The starting design is a nanobody set against a type II toxin-antitoxin system RelE/ParE family toxin from Weissella confusa.

Target sequence: MPGEYEVNITNAFQNDLDEIHEYLSSNFSEEVTQRVMARLIADIERLETSPRLGIPLRNFHPELNTNAMRIVSEKHIIIYEIDEHCFVIDLLRLIRGERNYIQELFSK

Starting nanobody: QVQLVESGGGLVQPGRSLRLSCAASGYTSSGFFEAWYRQAPGKQRELVASIFRSGFTVYADSVKGRFTISRDNGKNTVYLQMNSLKPEDTAVYYCNVLRSRYWGQGTQVTVSS

Computed backbone of the complex, before any changes:
């Protein structure tokens, strides 16, 4: 379909996803864990058709030299970047919303 | 390029079972996120089941307890076991990974008396 982007799940994002799943399953019911993980999938899928649904990180942190975007999904922050050349969305990080993600994002 | 080929669909009576297979090629078998979707006539494609690298699975409420997604590490193949089929499960079933915007032809599942 014209204009549709392909999602690239980076190794860092996949590792974050594994960590979030482990956290949820250890601290919450299976029902809550399934609901949160299902919402994460749904929001990632929305980016394929609406890549600019998120907000540029520079809107929150104008001192950063980045084109990364963020979207909130079930109290988690999805950090992604749009590659206009390849029509790809790179999923970069998945972070719990209460953490200081700026240092985690740019320390790597 | 990622290529996805679905198989195992058919016409069955309510209460019966089917097992769908999805053969994938063109990507590394690093355990990326795989899923089954379905699309009934006149409706949007919906997520049915997914399996994460960790082995965790997520199901749509309408199929929970009846459908099981699984993955074969050595065959690069994802399965959907569908038990206790109902007429409302009638749809074309597709598999996909989140890295791919391309969809195969799917496999038709029809549940009817």
């Amino acid at each position: 379909m014209p204009g549709e982007y392909e999602v690239n799940i980076t190794n860092a994002f996949q590792n974050d996803l594994d960590e979030i799943h482990e956290y949820l399953s250890s601290n919450f019911s299976e029902e809550v864990t399934q609901r949160v993980m299902a919402r994460l999938i749904a929001d990632i899928e929305r980016l394929e058709t609406s890549p600019r649904l998120g907000i540029p990180l520079r809107n929150f942190h104008p001192e950063l030299n980045t084109n990364a975007m963020r979207i909130v999904s079930e109290k988690h922050i999805i950090i992604y970047e749009i590659d206009e050349h390849c029509f790809v969305i790179d999923l970069l990080r998945l972070i719990r919303g209460e953490r200081n993600y700026i240092q985690e994002l740019f320390s790597k | 390029q990622v290529q996805l080929v679905e198989s195992g669909g058919g016409l069955v009576q309510p209460g019966r079972s089917l097992r769908l297979s999805c053969a994938a090629s063109g990507y590394t078998s690093s355990g990326f996120f795989e899923a089954w979707y379905r699309q009934a006539p006149g409706k949007q494609r919906e997520l049915v089941a997914s399996i994460f690298r960790s082995g965790f699975t997520v199901y749509a409420d309408s199929v929970k307890g009846r459908f099981t997604i699984s993955r074969d590490n050595g065959k690069n193949t994802v399965y959907l076991q569908m038990n206790s089929l109902k007429p409302e499960d009638t749809a074309v079933y597709y598999c996909n990974v989140l890295r791919s915007r391309y969809w195969g032809q799917g496999t038709q599942v029809t549940v009817s008396s």

Numbering runs sequentially along each chain, without an antibody scheme. Every structure and outcome here is a model's prediction, plausible but unverified by experiment.

The binder's CDR2 lies across a helical surface. Its F52, F56 and V58 surround target M37, while its R53 forms a salt bridge with target D18 and its S54 hydrogen-bonds to target H21. In CDR1, F32 and F33 touch target I9 and I41, respectively. CDR3 follows a target strand, with binder L98 against I9 and binder R99 pairing backbones with V7. Framework Y37 hydrogen-bonds to target E45. All substitutions below are in the binder, and each variant is made from, and compared with, the best design so far.

## Variant 1: V58->L/R99->A

The predicted effect of V58->L/R99->A is favorable for binding. The longer leucine keeps contact with target Q34, M37 and A38 but leaves I41, which binder L98 now reaches, along with E45. A99 rests against target V7 without the former backbone hydrogen bond. Better nonpolar packing may explain the gain, though neither substitution is isolated. Both carry forward.

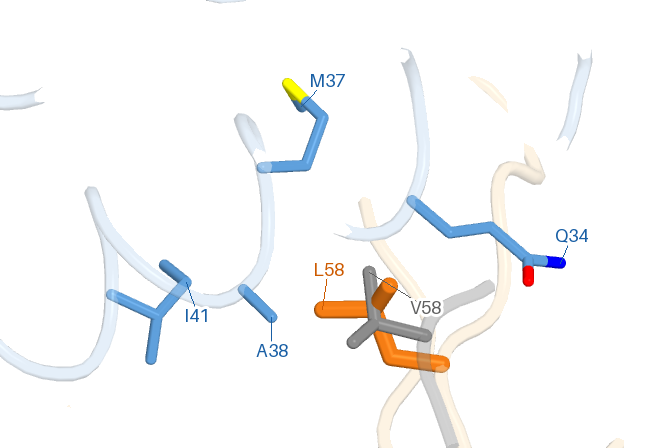
V58->L beside target Q34, M37, A38 and I41, with the old side chain gray, the new one orange and target residues blue. Throughout, dashed lines are the polar contacts of just the one model drawn; the text follows the consensus of the predictions, so the two can differ.

## Variant 2: F33->L/L58->T

Should the binder carry F33->L/L58->T, its predicted affinity falls. Position 33 trades target I41 for I9, and binder F32 loses I9. T58 meets the same target residues as leucine did, but a shorter, polar side chain may cover M37 and A38 less well. Neither substitution is kept.

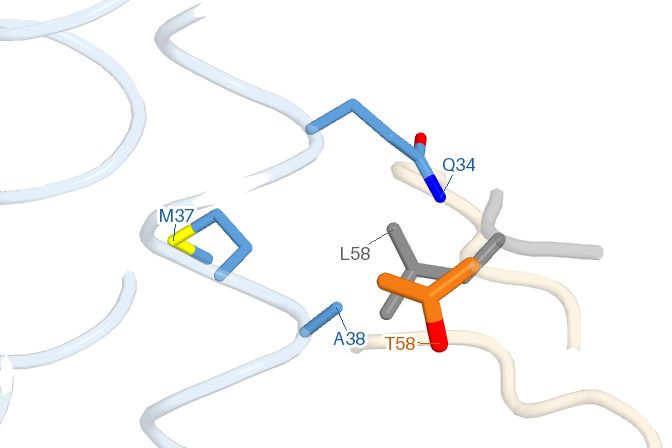
L58->T beside target Q34, M37 and A38.

## Variant 3: F32->Y/L98->Y

The F32->Y/L98->Y variant is predicted to bind worse. F32 lay against target I9, Q14 and L17, whereas Y32 only grazes the surface. Y98 retains target I9 but gives up I41, I44 and E45. Hydrogen bonds from binder R53 to Q14 and S54 to H21 also vanish, suggesting that the larger side chains together unsettle CDR2.

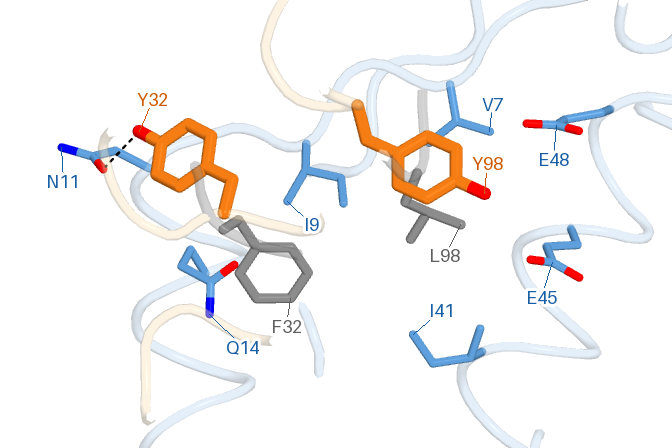
L98->Y and F32->Y near target I9, Q14, I41 and E45.

## Variant 4: F56->V/L98->P/S100->K

For F56->V/L98->P/S100->K, the computed outcome is a large loss, and the model cannot place the binder reliably. Valine probably cannot span target H21, T33, Q34 and M37 as F56 does, and proline may distort CDR3 where L98 meets target I9 and I41. S100 only skimmed target E6, so the lysine's role is unclear.

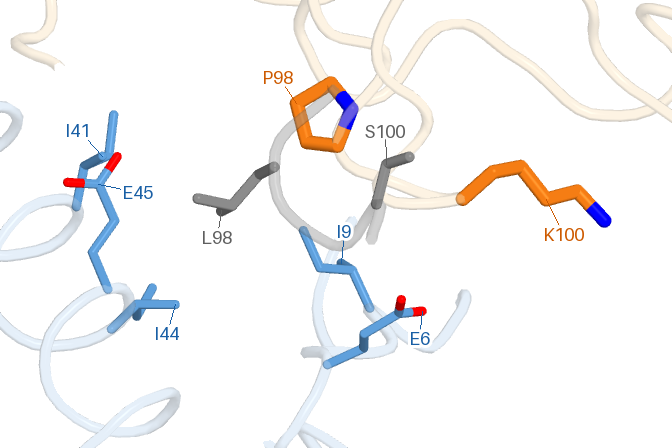
L98->P and S100->K near target E6, I9, I41 and E45.

## Variant 5: F52->L/F56->W

With F52->L/F56->W, the binder is expected to bind far less tightly. L52 keeps target L17 and M37 but misses I41. W56 gains a hydrogen bond to target H21 while losing T33, and binder F32 leaves I9 and Q14. The new bond apparently cannot offset the poorer fit around the hydrophobic patch.

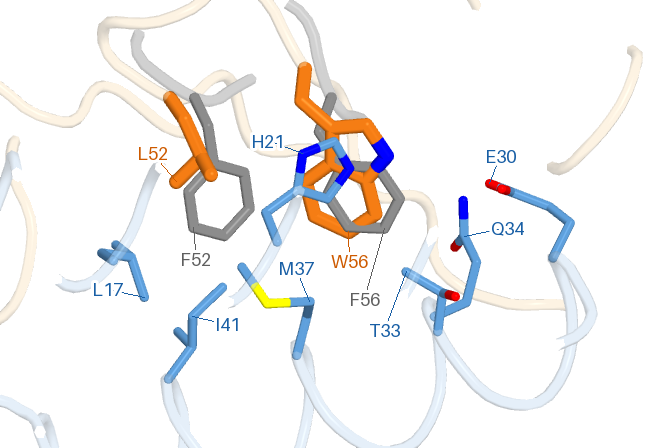
F56->W and F52->L among target L17, H21, T33, M37 and I41.

## Variant 6: F33->V/L98->E

The modelled effect of F33->V/L98->E is strongly unfavorable, with no dependable placement. Both original side chains touched target I41. Valine shortens one, and glutamate puts a negative charge among target isoleucines and near E45, where burial and repulsion could both be costly.

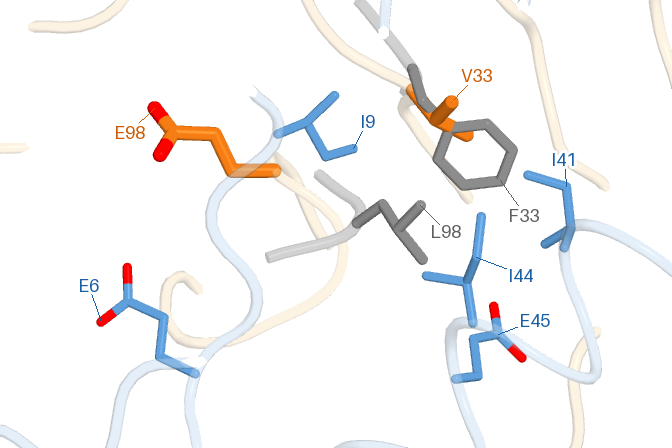
L98->E and F33->V near target I9, I41, I44 and E45.

## Variant 7: F32->E/S54->T/L98->Y

Given F32->E/S54->T/L98->Y, predicted affinity rises, and the binder shifts on the target. E32 gives up the phenylalanine's packing and merely brushes target Q14, while binder F33 picks up I9. T54 preserves the hydrogen bond to target H21 and adds packing against D18 and H21, plausibly through its extra methyl group. Y98 again holds I9 but leaves I41, I44 and E45.

Because L98->Y also appeared in variant 3, the contrasting outcomes trace to its partners at 32 and 54. All three substitutions carry forward.

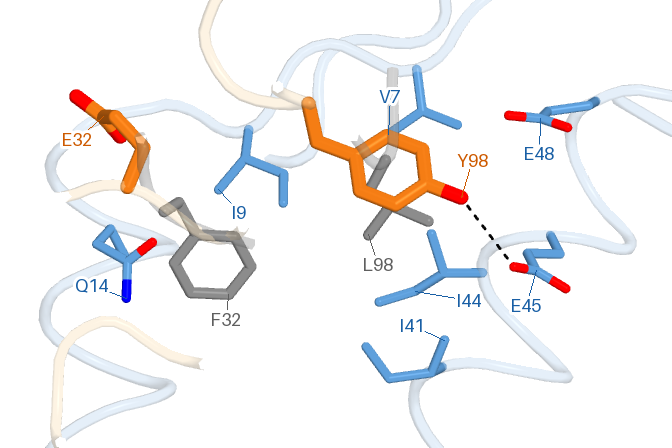
L98->Y and F32->E near target I9, Q14, I41 and E45.

## Variant 8: F52->N/T54->F

The F52->N/T54->F variant probably binds much worse, as the model settles on no convincing complex. Asparagine offers a small polar amide where F52 covered target L17, M37 and I41. Phenylalanine at 54 removes the hydroxyl that bonded to target H21 and may crowd the helix.

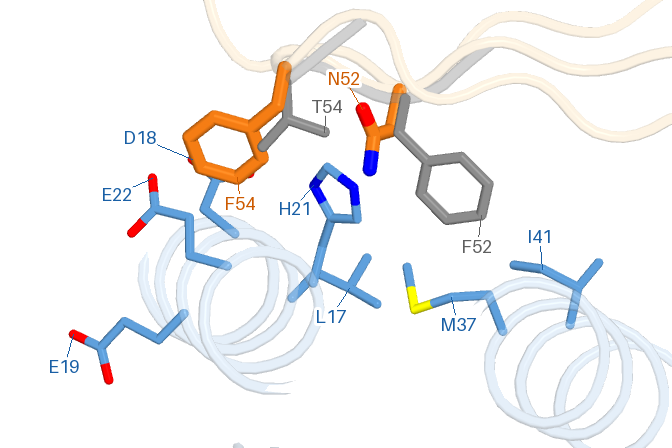
T54->F and F52->N, laid onto the earlier design's pose, near target L17, D18, H21 and M37.

## Variant 9: R53->E/R101->Y

For R53->E/R101->Y, the prediction is a large loss, with the binder's position left uncertain. R53 hydrogen-bonded to target N15 and paired with D18, so reversing its charge likely turns attraction into repulsion. The tyrosine replaces an arginine lying against target N8 and V88, and may add to the cost.

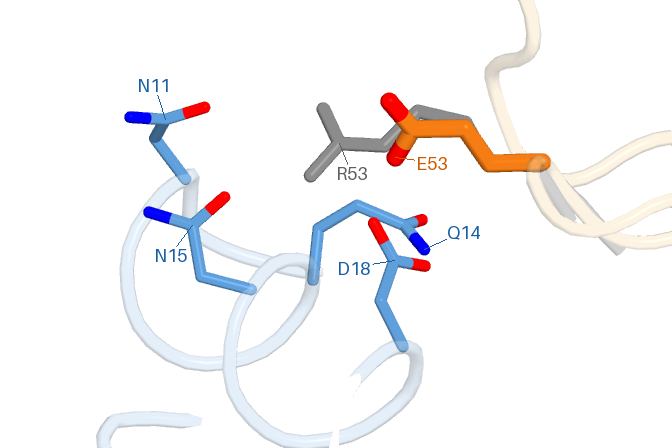
R53->E, laid onto the earlier design's pose, near target Q14, N15 and D18.

## Variant 10: F33->G/F56->Y/L58->Y

With F33->G/F56->Y/L58->Y, binding is expected to be far weaker, and the binder docks differently. Glycine loses the contacts with target I9 and I41. Y56 moves to target Q14, L17 and D18, forming new hydrogen bonds, while Y58 moves to H21. Both abandon M37, which suggests that the new bonds are a poor exchange for hydrophobic cover.

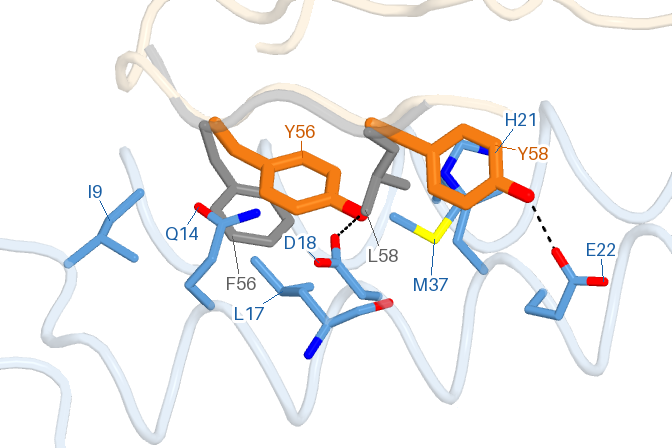
F56->Y and L58->Y, with the old binder laid onto the new pose, near target L17, D18, H21 and M37.

## Variant 11: F33->T/F52->Y

F33->T/F52->Y is predicted to be strongly unfavorable, and no trustworthy arrangement emerges. Threonine offers less nonpolar surface to target I9 and I41. Tyrosine keeps the ring at 52 but may push a hydroxyl among target L17, M37 and I41, whose side chains make poor hydrogen-bond partners.

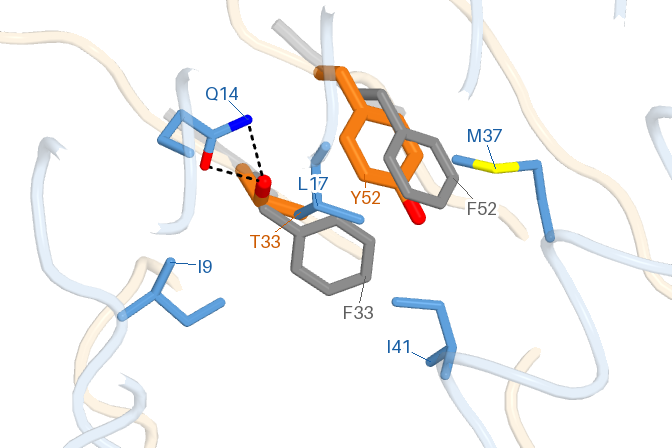
F52->Y and F33->T near target I9, L17, M37 and I41.

## Variant 12: R53->P/L58->F

Should the binder carry R53->P/L58->F, its computed affinity falls sharply, and its placement becomes doubtful. Proline cannot reproduce the arginine's bonds to target N15 and D18, and it constrains the CDR2 backbone. Phenylalanine may also be too bulky for the space leucine fills beside target M37 and A38.

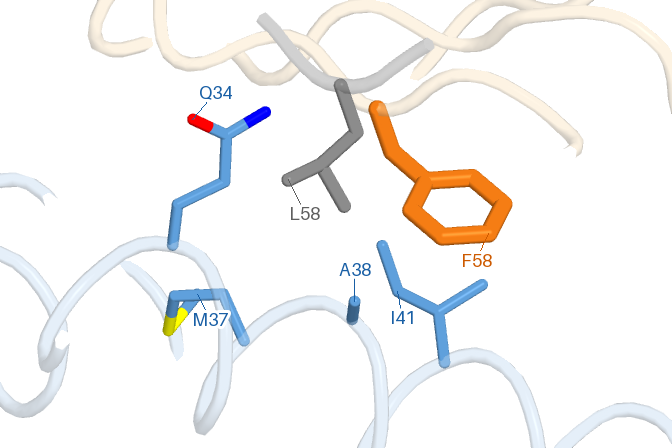
L58->F beside target Q34, M37, A38 and I41.

## Variant 13: T54->V/R101->W

The T54->V/R101->W variant is predicted to bind much worse, without a reliable docking position. Valine resembles threonine in shape but cannot hydrogen-bond to target H21. Tryptophan replaces a flexible, charged side chain with a broad ring system beside target N8 and V88. Either change could be responsible.

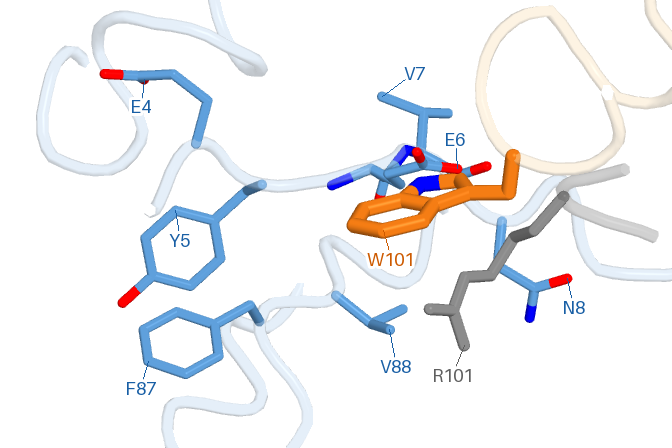
R101->W, laid onto the earlier design's pose, near target E6, N8 and V88.

## Variant 14: L58->I/A99->G

For L58->I/A99->G, the modelled outcome is a loss. I58 keeps target M37 and A38 and adds Q34, while G99 forms a backbone hydrogen bond to V7 that alanine lacked. Binder R53 loses its packing against target D18, and R101 moves from N8 and V88 to E6. These mixed changes do not clearly explain the result.

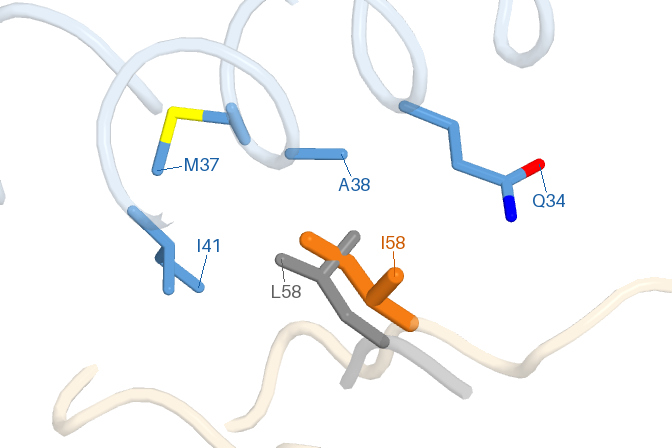
L58->I beside target Q34, M37, A38 and I41.

## Variant 15: T57->S/R101->S

With T57->S/R101->S, the binder is expected to bind far less tightly. Position 57 only skims target Q34 either way. S101 hydrogen-bonds to target E6 but leaves N8 and V88, and binder T54 loses its packing against H21. Removing a positive charge near acidic E6 may matter, though the contacts hardly account for so large a drop.

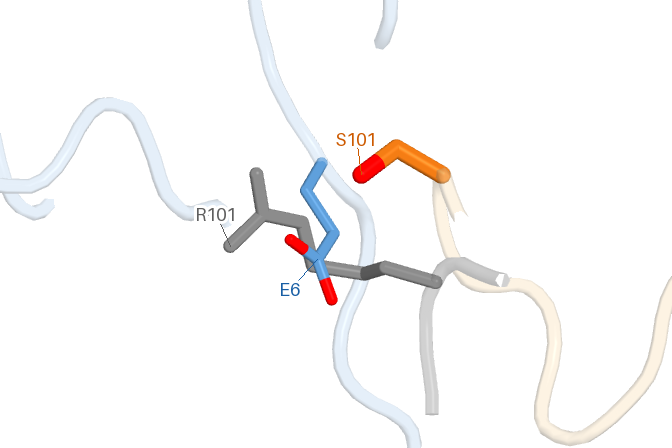
R101->S beside target E6, with the old binder laid onto the new pose.

## Variant 16: F33->H/F56->H

The computed effect of F33->H/F56->H is strongly unfavorable, leaving the complex poorly defined. Histidine is still a ring, but a smaller, more polar one. It probably covers target I9 and I41 poorly from position 33, and M37 poorly from 56.

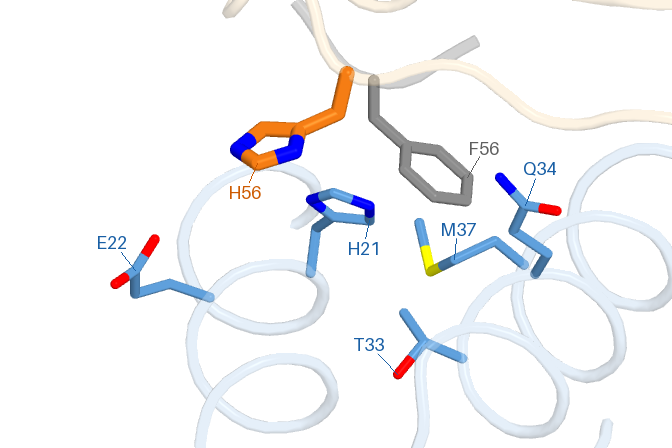
F56->H near target H21, T33, Q34 and M37.

## Variant 17: F33->L/R53->Y

Given F33->L/R53->Y, predicted affinity falls steeply, and the model finds no credible fit. Leucine preserves the nonpolar character of the side chain facing target I9 and I41. Tyrosine cannot form the salt bridge with target D18, making it the likelier cause, though it is not tested alone.

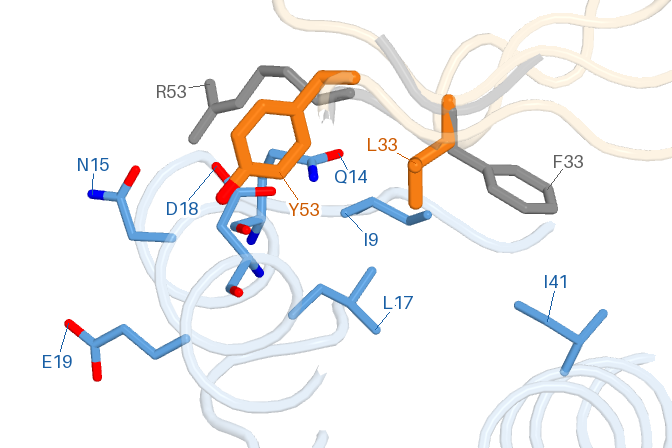
R53->Y and F33->L, laid onto the earlier design's pose, near target I9, N15, D18 and I41.

## Variant 18: G31->D/F33->L

The G31->D/F33->L variant is predicted to bind better. D31 grazes target Q14, where glycine made no lasting contact, and L33 touches I9, Q14, L17 and I41 only lightly. Binder E32 gains a hydrogen bond to target Q14, the T57 backbone bonds to Q34, and Y37 settles against E45, although R53, T54 and R101 each lose some packing.

The benefit may come from this wider readjustment. F33->L also appeared in variants 2 and 17, so its value cannot be judged apart from its partners. Both substitutions are kept.

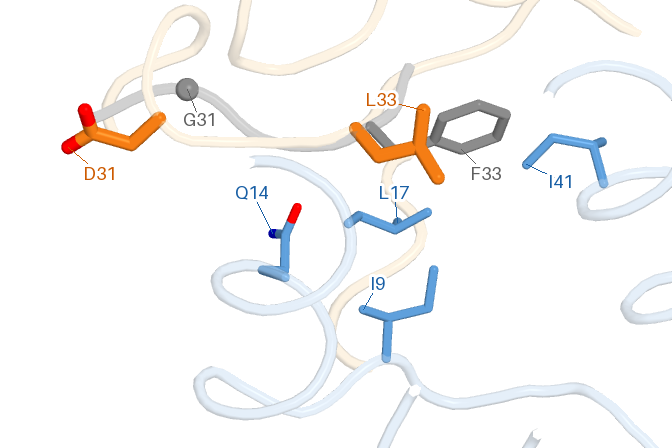
F33->L and G31->D near target I9, Q14, L17 and I41.

## What the target wants

The best design overall is variant 18, carrying G31->D/F32->E/F33->L/S54->T/V58->L/L98->Y/R99->A. Its predicted binding is far better than that of the starting design, with moderate confidence in the interface.

Final nanobody: QVQLVESGGGLVQPGRSLRLSCAASGYTSSDELEAWYRQAPGKQRELVASIFRTGFTLYADSVKGRFTISRDNGKNTVYLQMNSLKPEDTAVYYCNVYASRYWGQGTQVTVSS

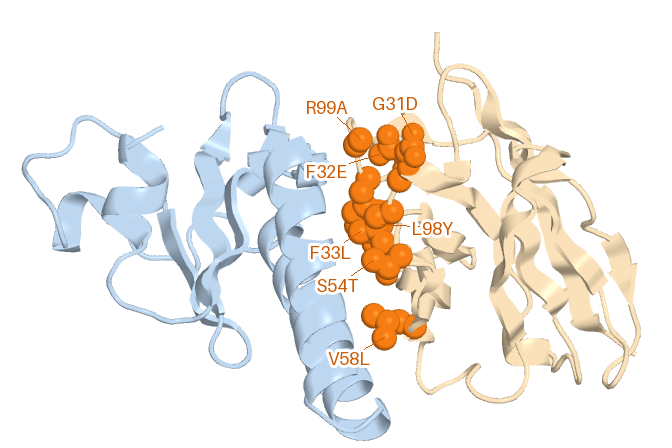
The whole final complex, with the target pale blue, the binder pale orange and side chains that differ from the start as orange spheres.

The predictions favor a hydrophobic center built from CDR2. Binder F52 covers target L17, M37 and I41, F56 spans H21, T33, Q34 and M37, and L58 lies against M37, A38 and I41. Every variant replacing one of these three residues fares worse, though always with another substitution present.

Beside that center, the predictions favor arginine at binder 53 for target N15 and D18, and a small hydroxyl-bearing side chain at 54 for H21. CDR1 accepts acidic residues at 31 and 32 near target Q14, with phenylalanine or leucine at 33 depending on context.

At the target's strand, binder Y98 pairs backbones with I9 and also hydrogen-bonds to helical E45, while R101 bonds to the V7 backbone and forms a salt bridge with E48. Framework Y37 and W103 add hydrogen bonds to target E45 and E6, respectively.

The predictions argue against polar or oversized side chains in the hydrophobic center, small or polar ones at 33, proline or glutamate at 98, and removing either R53 or R101. They also suggest that a new hydrogen bond is a poor trade when it disturbs the packing around target M37 and I41.